# Designing a nanobody against FeoA

The target is the iron transporter FeoA from Pseudomonadota.

Target sequence: MDMSRTVVPALDLVSLPRRQRATVAAIDWTRLAVPEARRLRELGFDEGVAVEVLHRASLGSGPIACRIGRMTVALRRAVAGAVHVAPATAE

Starting nanobody, numbered sequentially rather than by an antibody scheme: EVKLVESGGGLVQPGGSLRLSCAASGSLSRFILMGWYRQTPGKQRDLVADITSNGDANYGDSVKGRFTISRDNTKNTVYLQMNSLKPEDTAVYYCYGAIDGEPDYWGQGTQVTVSS

Here is the predicted structure of the unmutated complex.
């Protein structure tokens, strides 16, 4: 860990509980390789977009399946860790 | 109960091709993510390719450009077309599937051996 801010209570997609509704709060583009960043943009990840984790692969390095808008996408955990989220409050 | 059954593994020469199939016993539409992992003895399973219910495909770096994953919902089958095979592709290949709200599903694995 470096001198960067501790993100508390902000969550990322790795930590977001399954089926908890959230919105994308920020994306740490500096953590992403060029192809990874391009894929996130193509999939429609942007601040304010609704997101929900649907499944985490049981293998520790396995992908996280999430809903972004109307799409279901799979992200490697390293990529998901760059996506910070704000949980929605109860309706 | 959902089961995943792989087929298509075998022995092939370097530069050759194989097509793996993974048939689901239930409707493929229940899977939000399906794909393939591979494992060599003494190593962790590595992602080869996955594909979502809407057809978004992702590949491990070592197989990009050589392997293609596809999904046929009418046949309840996921395919992995493997071209330009190399000895380092030798592994047990496992079909993998995720259904929302359920533990992961795994096939029993199929051996792919690339050797002259």
């Amino acid at each position: 860990m470096d001198m960067s801010r501790t993100v508390v209570p902000a969550l990322d997609l790795v930590s977001l509980p399954r089926r908890q509704r959230a919105t994308v709060a920020a994306i740490d583009w500096t953590r992403l390789a060029v192809p990874e960043a391009r894929r996130l943009r193509e999939l429609g990840f942007d601040e304010g977009v609704a997101v929900e984790v649907l499944h985490r692969a049981s293998l520790g390095s396995g992908p996280i399946a999430c809903r972004i808008g109307r799409m279901t996408v799979a992200l490697r955990r390293a990529v998901a860790g760059a996506v910070h989220v704000a949980p929605a409050t109860a309706e | 109960e959902v089961k995943l059954v792989e087929s298509g593994g075998g022995l092939v020469q370097p530069g050759g091709s194989l097509r793996l199939s993974c048939a689901a016993s239930g409707s493929l539409s229940r899977f939000i993510l399906m794909g393939w992992y591979r494992q060599t003895p003494g190593k962790q399973r590595d992602l080869v390719a996955d594909i979502t219910s809407n057809g978004d495909a992702n590949y491990g770096d070592s197989v990009k450009g050589r392997f293609t994953i596809s999904r046929d919902n009418t046949k309840n089958t996921v395919y992995l077309q493997m071209n330009s095979l190399k000895p380092e592709d030798t592994a047990v290949y496992y079909c993998y599937g995720a259904i929302d709200g359920e533990p992961d599903y795994w096939g029993q694995g199929t051996q792919v051996t690339v050797s002259s």

All structures here are computed, and each change in binding is a model's prediction about the interface, not a measurement.

## The three CDR loops

Ala57→Thr, in the nanobody's CDR2, ranks lower than the starting design. Neither sequence has a reliable placement on FeoA, so no contact explains the cost of the larger, branched side chain. The starting design remains the incumbent, the best so far, on which each new design is built.

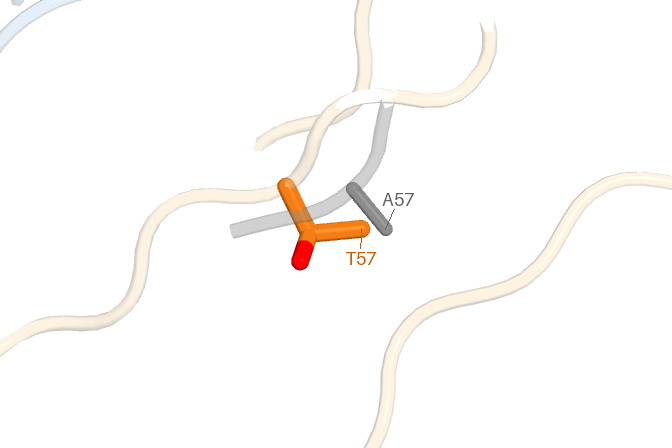
Ala57→Thr, with the old side chain gray and the new one orange; target residues, blue in these close-ups, are too distant to appear here. Dashes in these pictures mark polar contacts in a single prediction; a bond that most other predictions lack is treated as absent in the text.

Glu102→Asp, in CDR3, leaves predicted affinity about the same. The mutation keeps the negative charge and shortens the side chain by one carbon. The binding mode is still unresolved, and Glu102 stays.

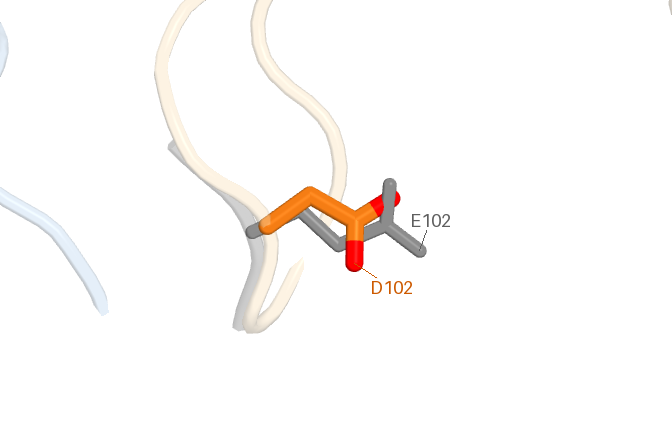
Glu102→Asp, with the old binder overlaid on the new pose and no target residue near enough to draw.

Asp100→Trp is expected to give a weaker binder. A large aromatic ring in CDR3 offers more surface to bury, but the model finds no convincing place for the nanobody with or without it.

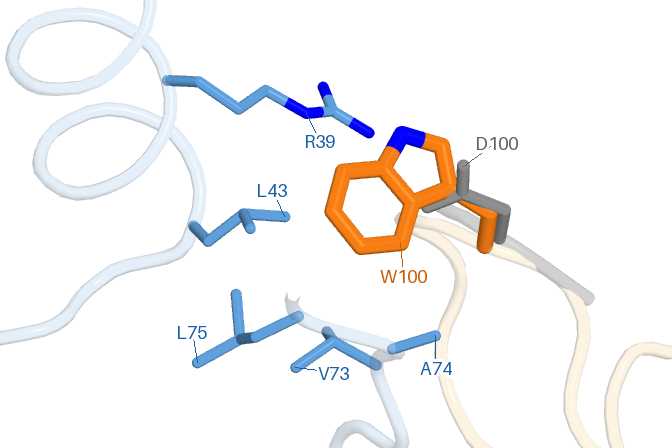
Asp100→Trp near target Arg39, Leu43 and Val73 to Leu75, with the old binder overlaid on the new pose.

Asp104→Asn is disfavored by the calculation. The amide preserves the shape of this CDR3 side chain while removing its charge. The charge may therefore matter, although the uncertain structures identify no partner for it.

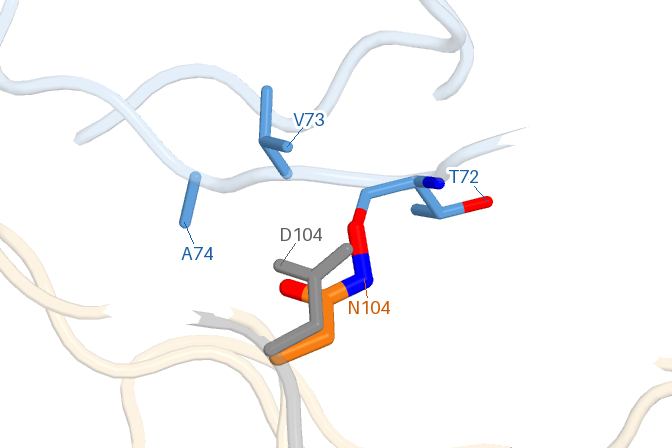
Asp104→Asn near target Thr72, Val73 and Ala74, with the old binder overlaid on the new pose.

Leu33→Lys + Ala98→Arg + Asp100→Ser + Pro103→Ser ranks lower. These mutations make CDR1 and CDR3 more positive and release a proline's constraint on the backbone. Without a dependable complex, the loss cannot be traced to any one of them.

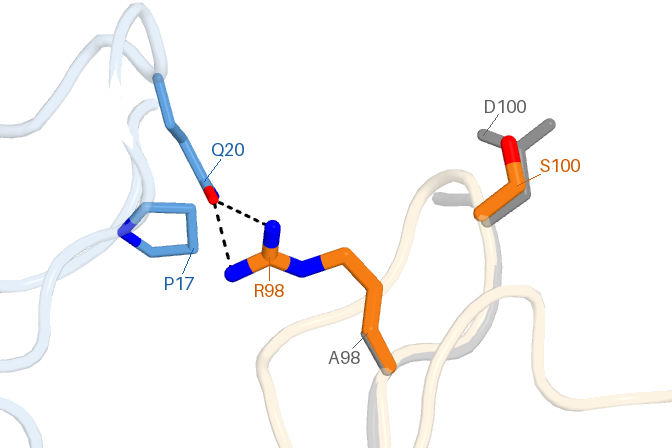
Asp100→Ser and Ala98→Arg with target Pro17 and Gln20, the old binder overlaid on the new pose.

Leu28→Ile + Asn54→Asp + Asn58→Gly + Ala98→Leu ranks about level with the incumbent. All three loops change, yet the nanobody's position remains uncertain. The mutations could be individually neutral or could offset one another, and the set is not kept.

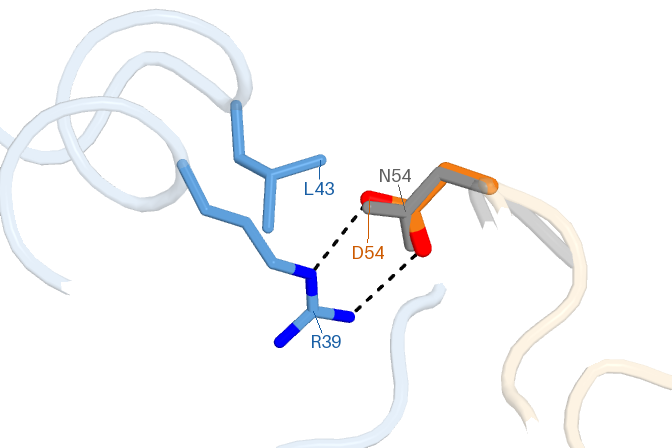
Asn54→Asp near target Arg39 and Leu43, with the old binder overlaid on the new pose.

With Asn58→Gly + Ala98→Asn, predicted affinity is lower. CDR2 loses an amide and CDR3 gains one, but again there are no trustworthy contacts to interpret. The starting design is still the incumbent.

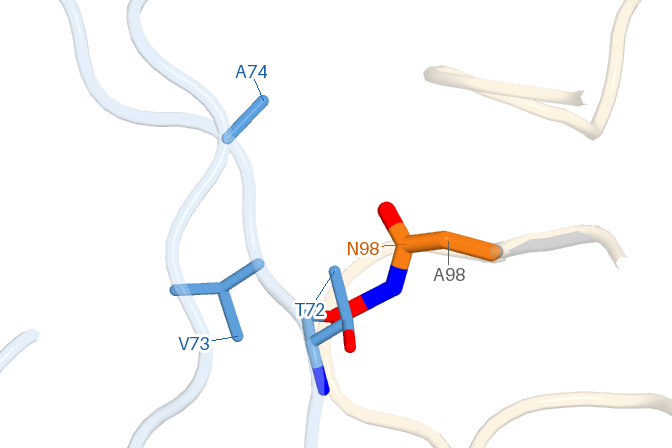
Ala98→Asn near target Thr72, Val73 and Ala74, with the old binder overlaid on the new pose.

## CDR2 and CDR3 side by side

Asn54→Asp + Asp56→Asn + Glu102→Gly + Pro103→Gly is expected to be a stronger binder and becomes the incumbent. A well-defined complex now appears. In CDR2, Asp54 packs against target Met71 and Thr72, and both Asp54 and Asn56 hydrogen-bond to the backbone of Thr72, which lies in a strand. The two CDR3 glycines only graze target His55.

Strand backbones can offer hydrogen bonds to short polar side chains, and the glycines may let CDR3 bend to fit. These are inferences, since the four mutations arrive together.

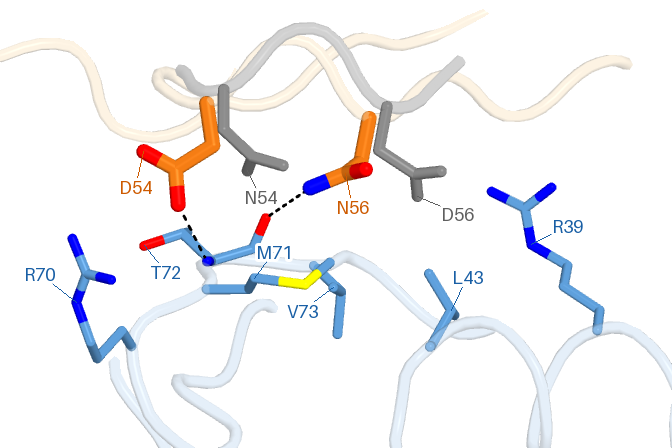
Asn54→Asp and Asp56→Asn with target Arg39, Leu43 and Arg70 to Val73.

Asn58→Asp + Tyr96→Glu ranks lower and is discarded. In the incumbent, the nanobody's Asn58 hydrogen-bonds to target Arg39 and the backbone of Ala74, while Tyr96 of CDR3 lightly brushes target His55 and Ala57. The mutant has no reliable placement. An aspartate might seem well suited to an arginine neighbor, but it cannot donate hydrogen bonds as an amide does. The loss of the tyrosine ring could equally be responsible.

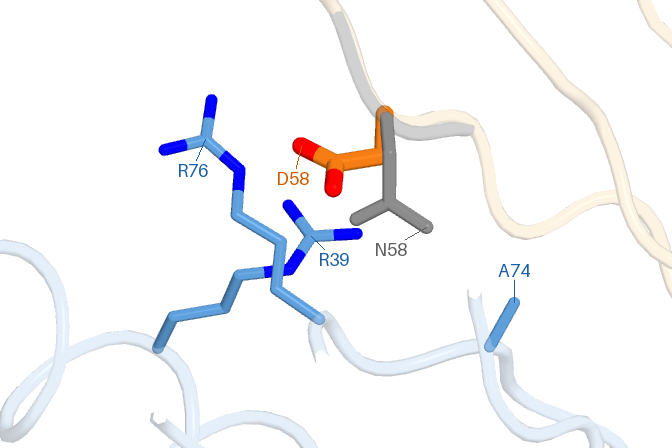
Asn58→Asp near target Arg39, Ala74 and Arg76, with the variant overlaid on the earlier design's pose.

Asp100→Tyr is expected to be a much weaker binder. The incumbent's Asp100 forms salt bridges with target Arg18 and Arg19, which a neutral tyrosine cannot reproduce, and the defined binding mode disappears. Tryptophan also ranked lower here, suggesting that this position suits a small acid better than a bulky ring. Asp100 is retained.

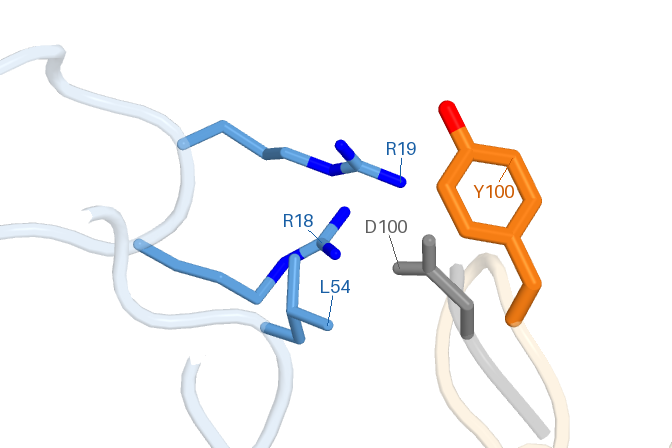
Asp100→Tyr near target Arg18, Arg19 and Leu54, with the variant overlaid on the earlier design's pose.

## Around the target's Thr72 strand

Asp54→Thr is favored by the calculation and is carried forward. Like the aspartate, the threonine packs against target Met71 and hydrogen-bonds to the Thr72 backbone. It no longer packs against Thr72, however, and the nanobody's Asn56 loses its own bond to that backbone. The contacts do not explain the gain. Possibly a neutral hydroxyl is easier to bury than a carboxylate that has no salt-bridge partner in this arrangement.

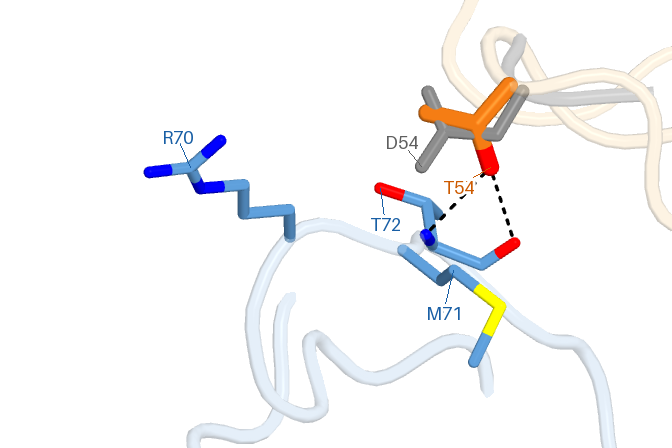
Asp54→Thr beside target Arg70, Met71 and Thr72.

Asn56→Asp lowers predicted affinity sharply. The incumbent's Asn56 rests against target Val73, whereas the mutant cannot be placed with confidence. Because the two side chains are nearly the same shape, the likely cause is a charge next to a nonpolar residue, or the loss of a hydrogen-bond donor. This reversal isolates one mutation from the earlier successful set and supports keeping Asn56.

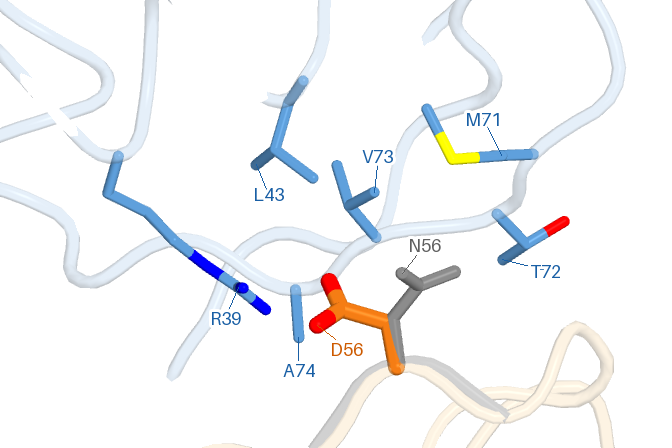
Asn56→Asp near target Arg39, Leu43 and Met71 to Ala74, with the variant overlaid on the earlier design's pose.

Ala98→Leu ranks higher and gives a new incumbent. Where the alanine lay against target His55, the leucine packs against Pro63 and Ala65, and the nanobody shifts on the target. Ile32 in CDR1 leaves target Leu54 for Ala65, Val73 and Ala74, while the nanobody's Thr52 gives up its packing and backbone hydrogen bond with target Thr72.

The longer aliphatic side chain seems to seat both CDR1 and CDR3 on a nonpolar patch. Leu98 was also part of an earlier set that brought no gain, so its value may depend on the surrounding sequence.

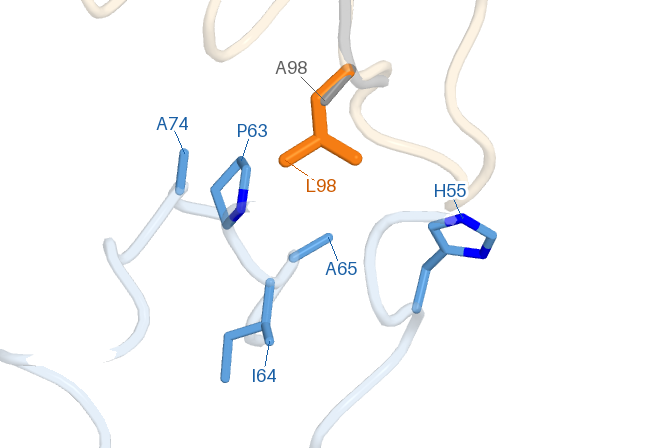
Ala98→Leu among target His55, Pro63, Ile64, Ala65 and Ala74, with the old binder overlaid on the new pose.

## Along the target's loops and helix

Ala57→Thr leaves the ranking essentially unchanged. Either side chain at this CDR2 position makes only glancing contact with target Arg76, which is consistent with a peripheral role. The penalty seen in the starting design does not recur, but the incumbent keeps its alanine.

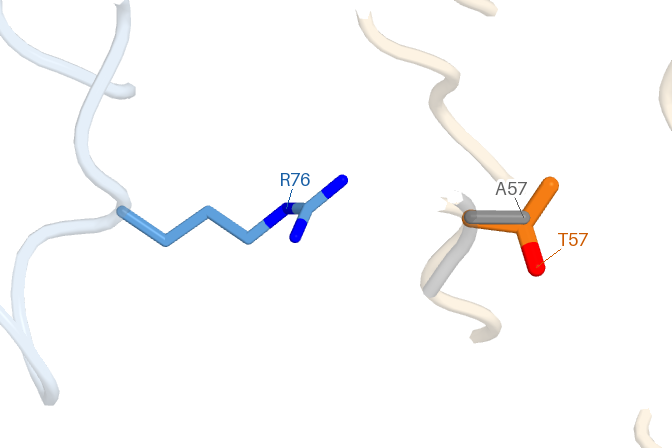
Ala57→Thr beside target Arg76.

Gly103→Ala + Asp104→Asn is strongly disfavored by the calculation. In the incumbent, the backbones of both CDR3 residues hydrogen-bond to target His55. Asp104 also bonds to His55 and to both the side chain and backbone of target Ser58, while packing against those residues and target Ala57. The mutant has no dependable binding mode.

A carboxylate accepts hydrogen bonds through two oxygens and an amide through only one, so asparagine may fail to sustain this network. Alanine may also restrict a backbone shape that glycine allows. The pair cannot be separated here, although Asp104→Asn alone ranked lower in the starting design. Both mutations are dropped.

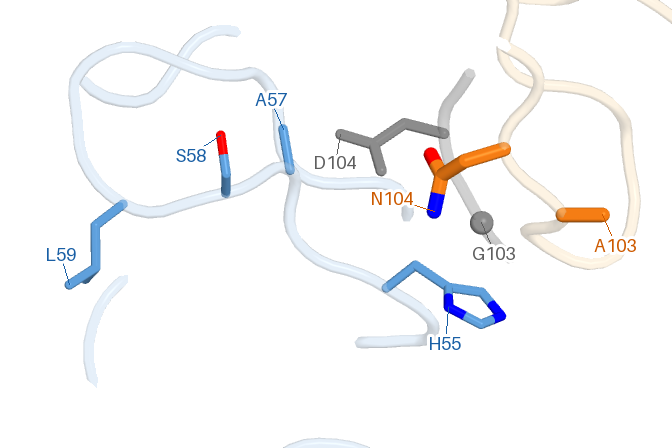
Asp104→Asn and Gly103→Ala near target His55, Ala57, Ser58 and Leu59.

With Thr54→Asp + Ala57→Thr, predicted affinity is higher, and this design becomes the incumbent. Since the shift that came with Leu98, Thr54 has had no consistent target contact. Asp54 now forms a salt bridge with Arg39, on a target helix. The nanobody's Thr52 also gains packing against Arg39, and its Ile32 against target Thr72. Thr57 still just grazes target Arg76.

Because Ala57→Thr alone made no difference on the same incumbent, the aspartate is the likelier source of the gain. Its earlier replacement by threonine was also favored, but in another arrangement. The charge appears to pay off once it can pair with an arginine.

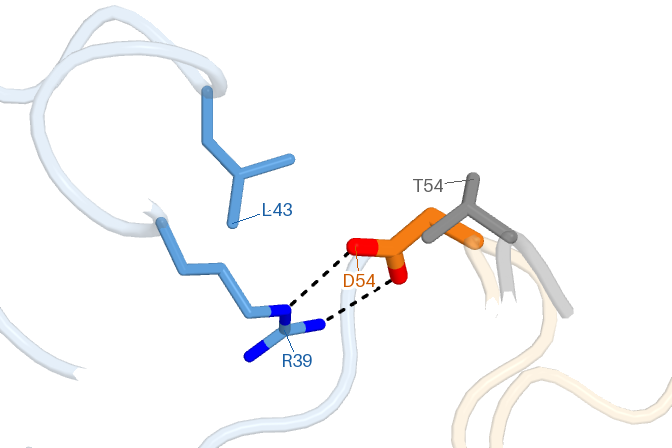
Thr54→Asp with target Arg39 and Leu43.

Ile32→Asp + Leu33→Ile, in CDR1, ranks far lower and is not kept. Ile32 packs against target Ala65, Thr72, Val73 and Ala74, whereas aspartate retains only Val73 and Ala74. Ile33 meets target Pro63 and Ala74 just as leucine did, and the nanobody's Asp104 loses its packing against target His55. Placing a charge on a largely nonpolar surface is the more plausible cause, though neither mutation is tested alone.

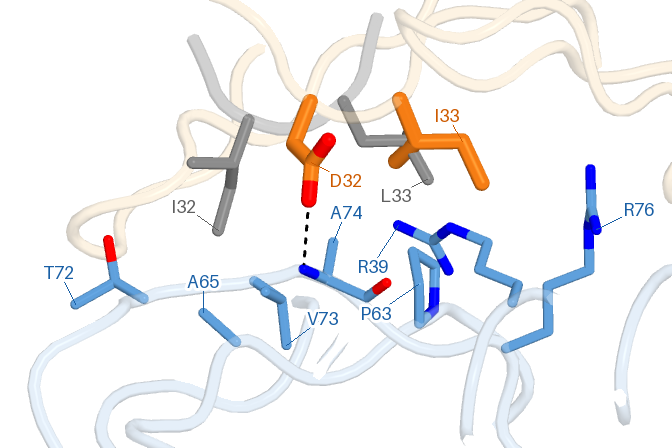
Ile32→Asp and Leu33→Ile with target Arg39, Pro63, Ala65, Thr72 to Ala74 and Arg76.

## What FeoA wants from a binder

The best design overall carries Asn54→Asp + Asp56→Asn + Ala57→Thr + Ala98→Leu + Glu102→Gly + Pro103→Gly. It ranks far above the starting design, and its interface is predicted with confidence.

Its sequence is: EVKLVESGGGLVQPGGSLRLSCAASGSLSRFILMGWYRQTPGKQRDLVADITSDGNTNYGDSVKGRFTISRDNTKNTVYLQMNSLKPEDTAVYYCYGLIDGGGDYWGQGTQVTVSS

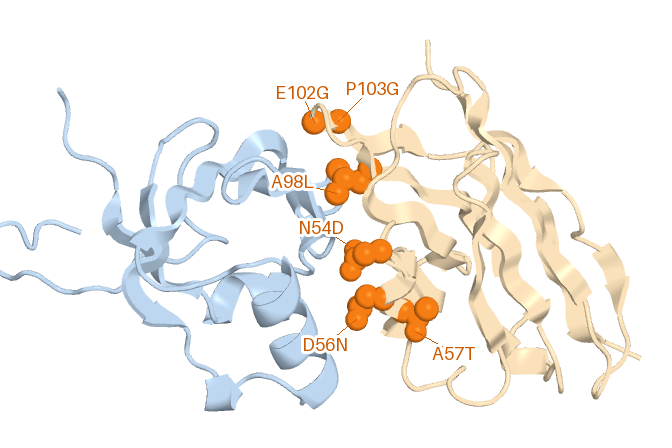
The whole final complex, with the target pale blue, the binder pale orange and side chains that differ from the start as orange spheres.

The predictions favor a nonpolar core flanked by two polar regions. In the core, the nanobody's Ile32, Leu33 and Leu98, joined by Tyr96, cover target Pro63, Ala65 and the Thr72 to Ala74 strand. Aliphatic side chains suit positions 32, 33 and 98, and designs that put a charge there all rank lower, though always with other mutations present.

On one flank, CDR2 engages two target arginines. Asp54 pairs with Arg39 and Asp50, never varied, with Arg76. Asn56 packs against Arg39 and hydrogen-bonds to Arg76, while Thr52 and Asn58 add packing. Acids are not favored everywhere in this loop: position 56 prefers the neutral amide, and the design with aspartate at 58 also ranks lower. Position 57 accepts alanine or threonine in this arrangement.

On the other flank, the nanobody's Asp104 hydrogen-bonds to target His55 and Ser58. Framework residues assist, with Trp106 bonding to Ser58 and both Trp106 and Tyr37 packing against target Leu59. The calculation favors keeping the carboxylate at 104 together with the preceding glycines. It also disfavors large aromatics at position 100, where the aspartate now rests against target Thr72. Throughout, a charge is best placed where the modelled complex offers it a partner, and that choice needs revisiting whenever the binder shifts.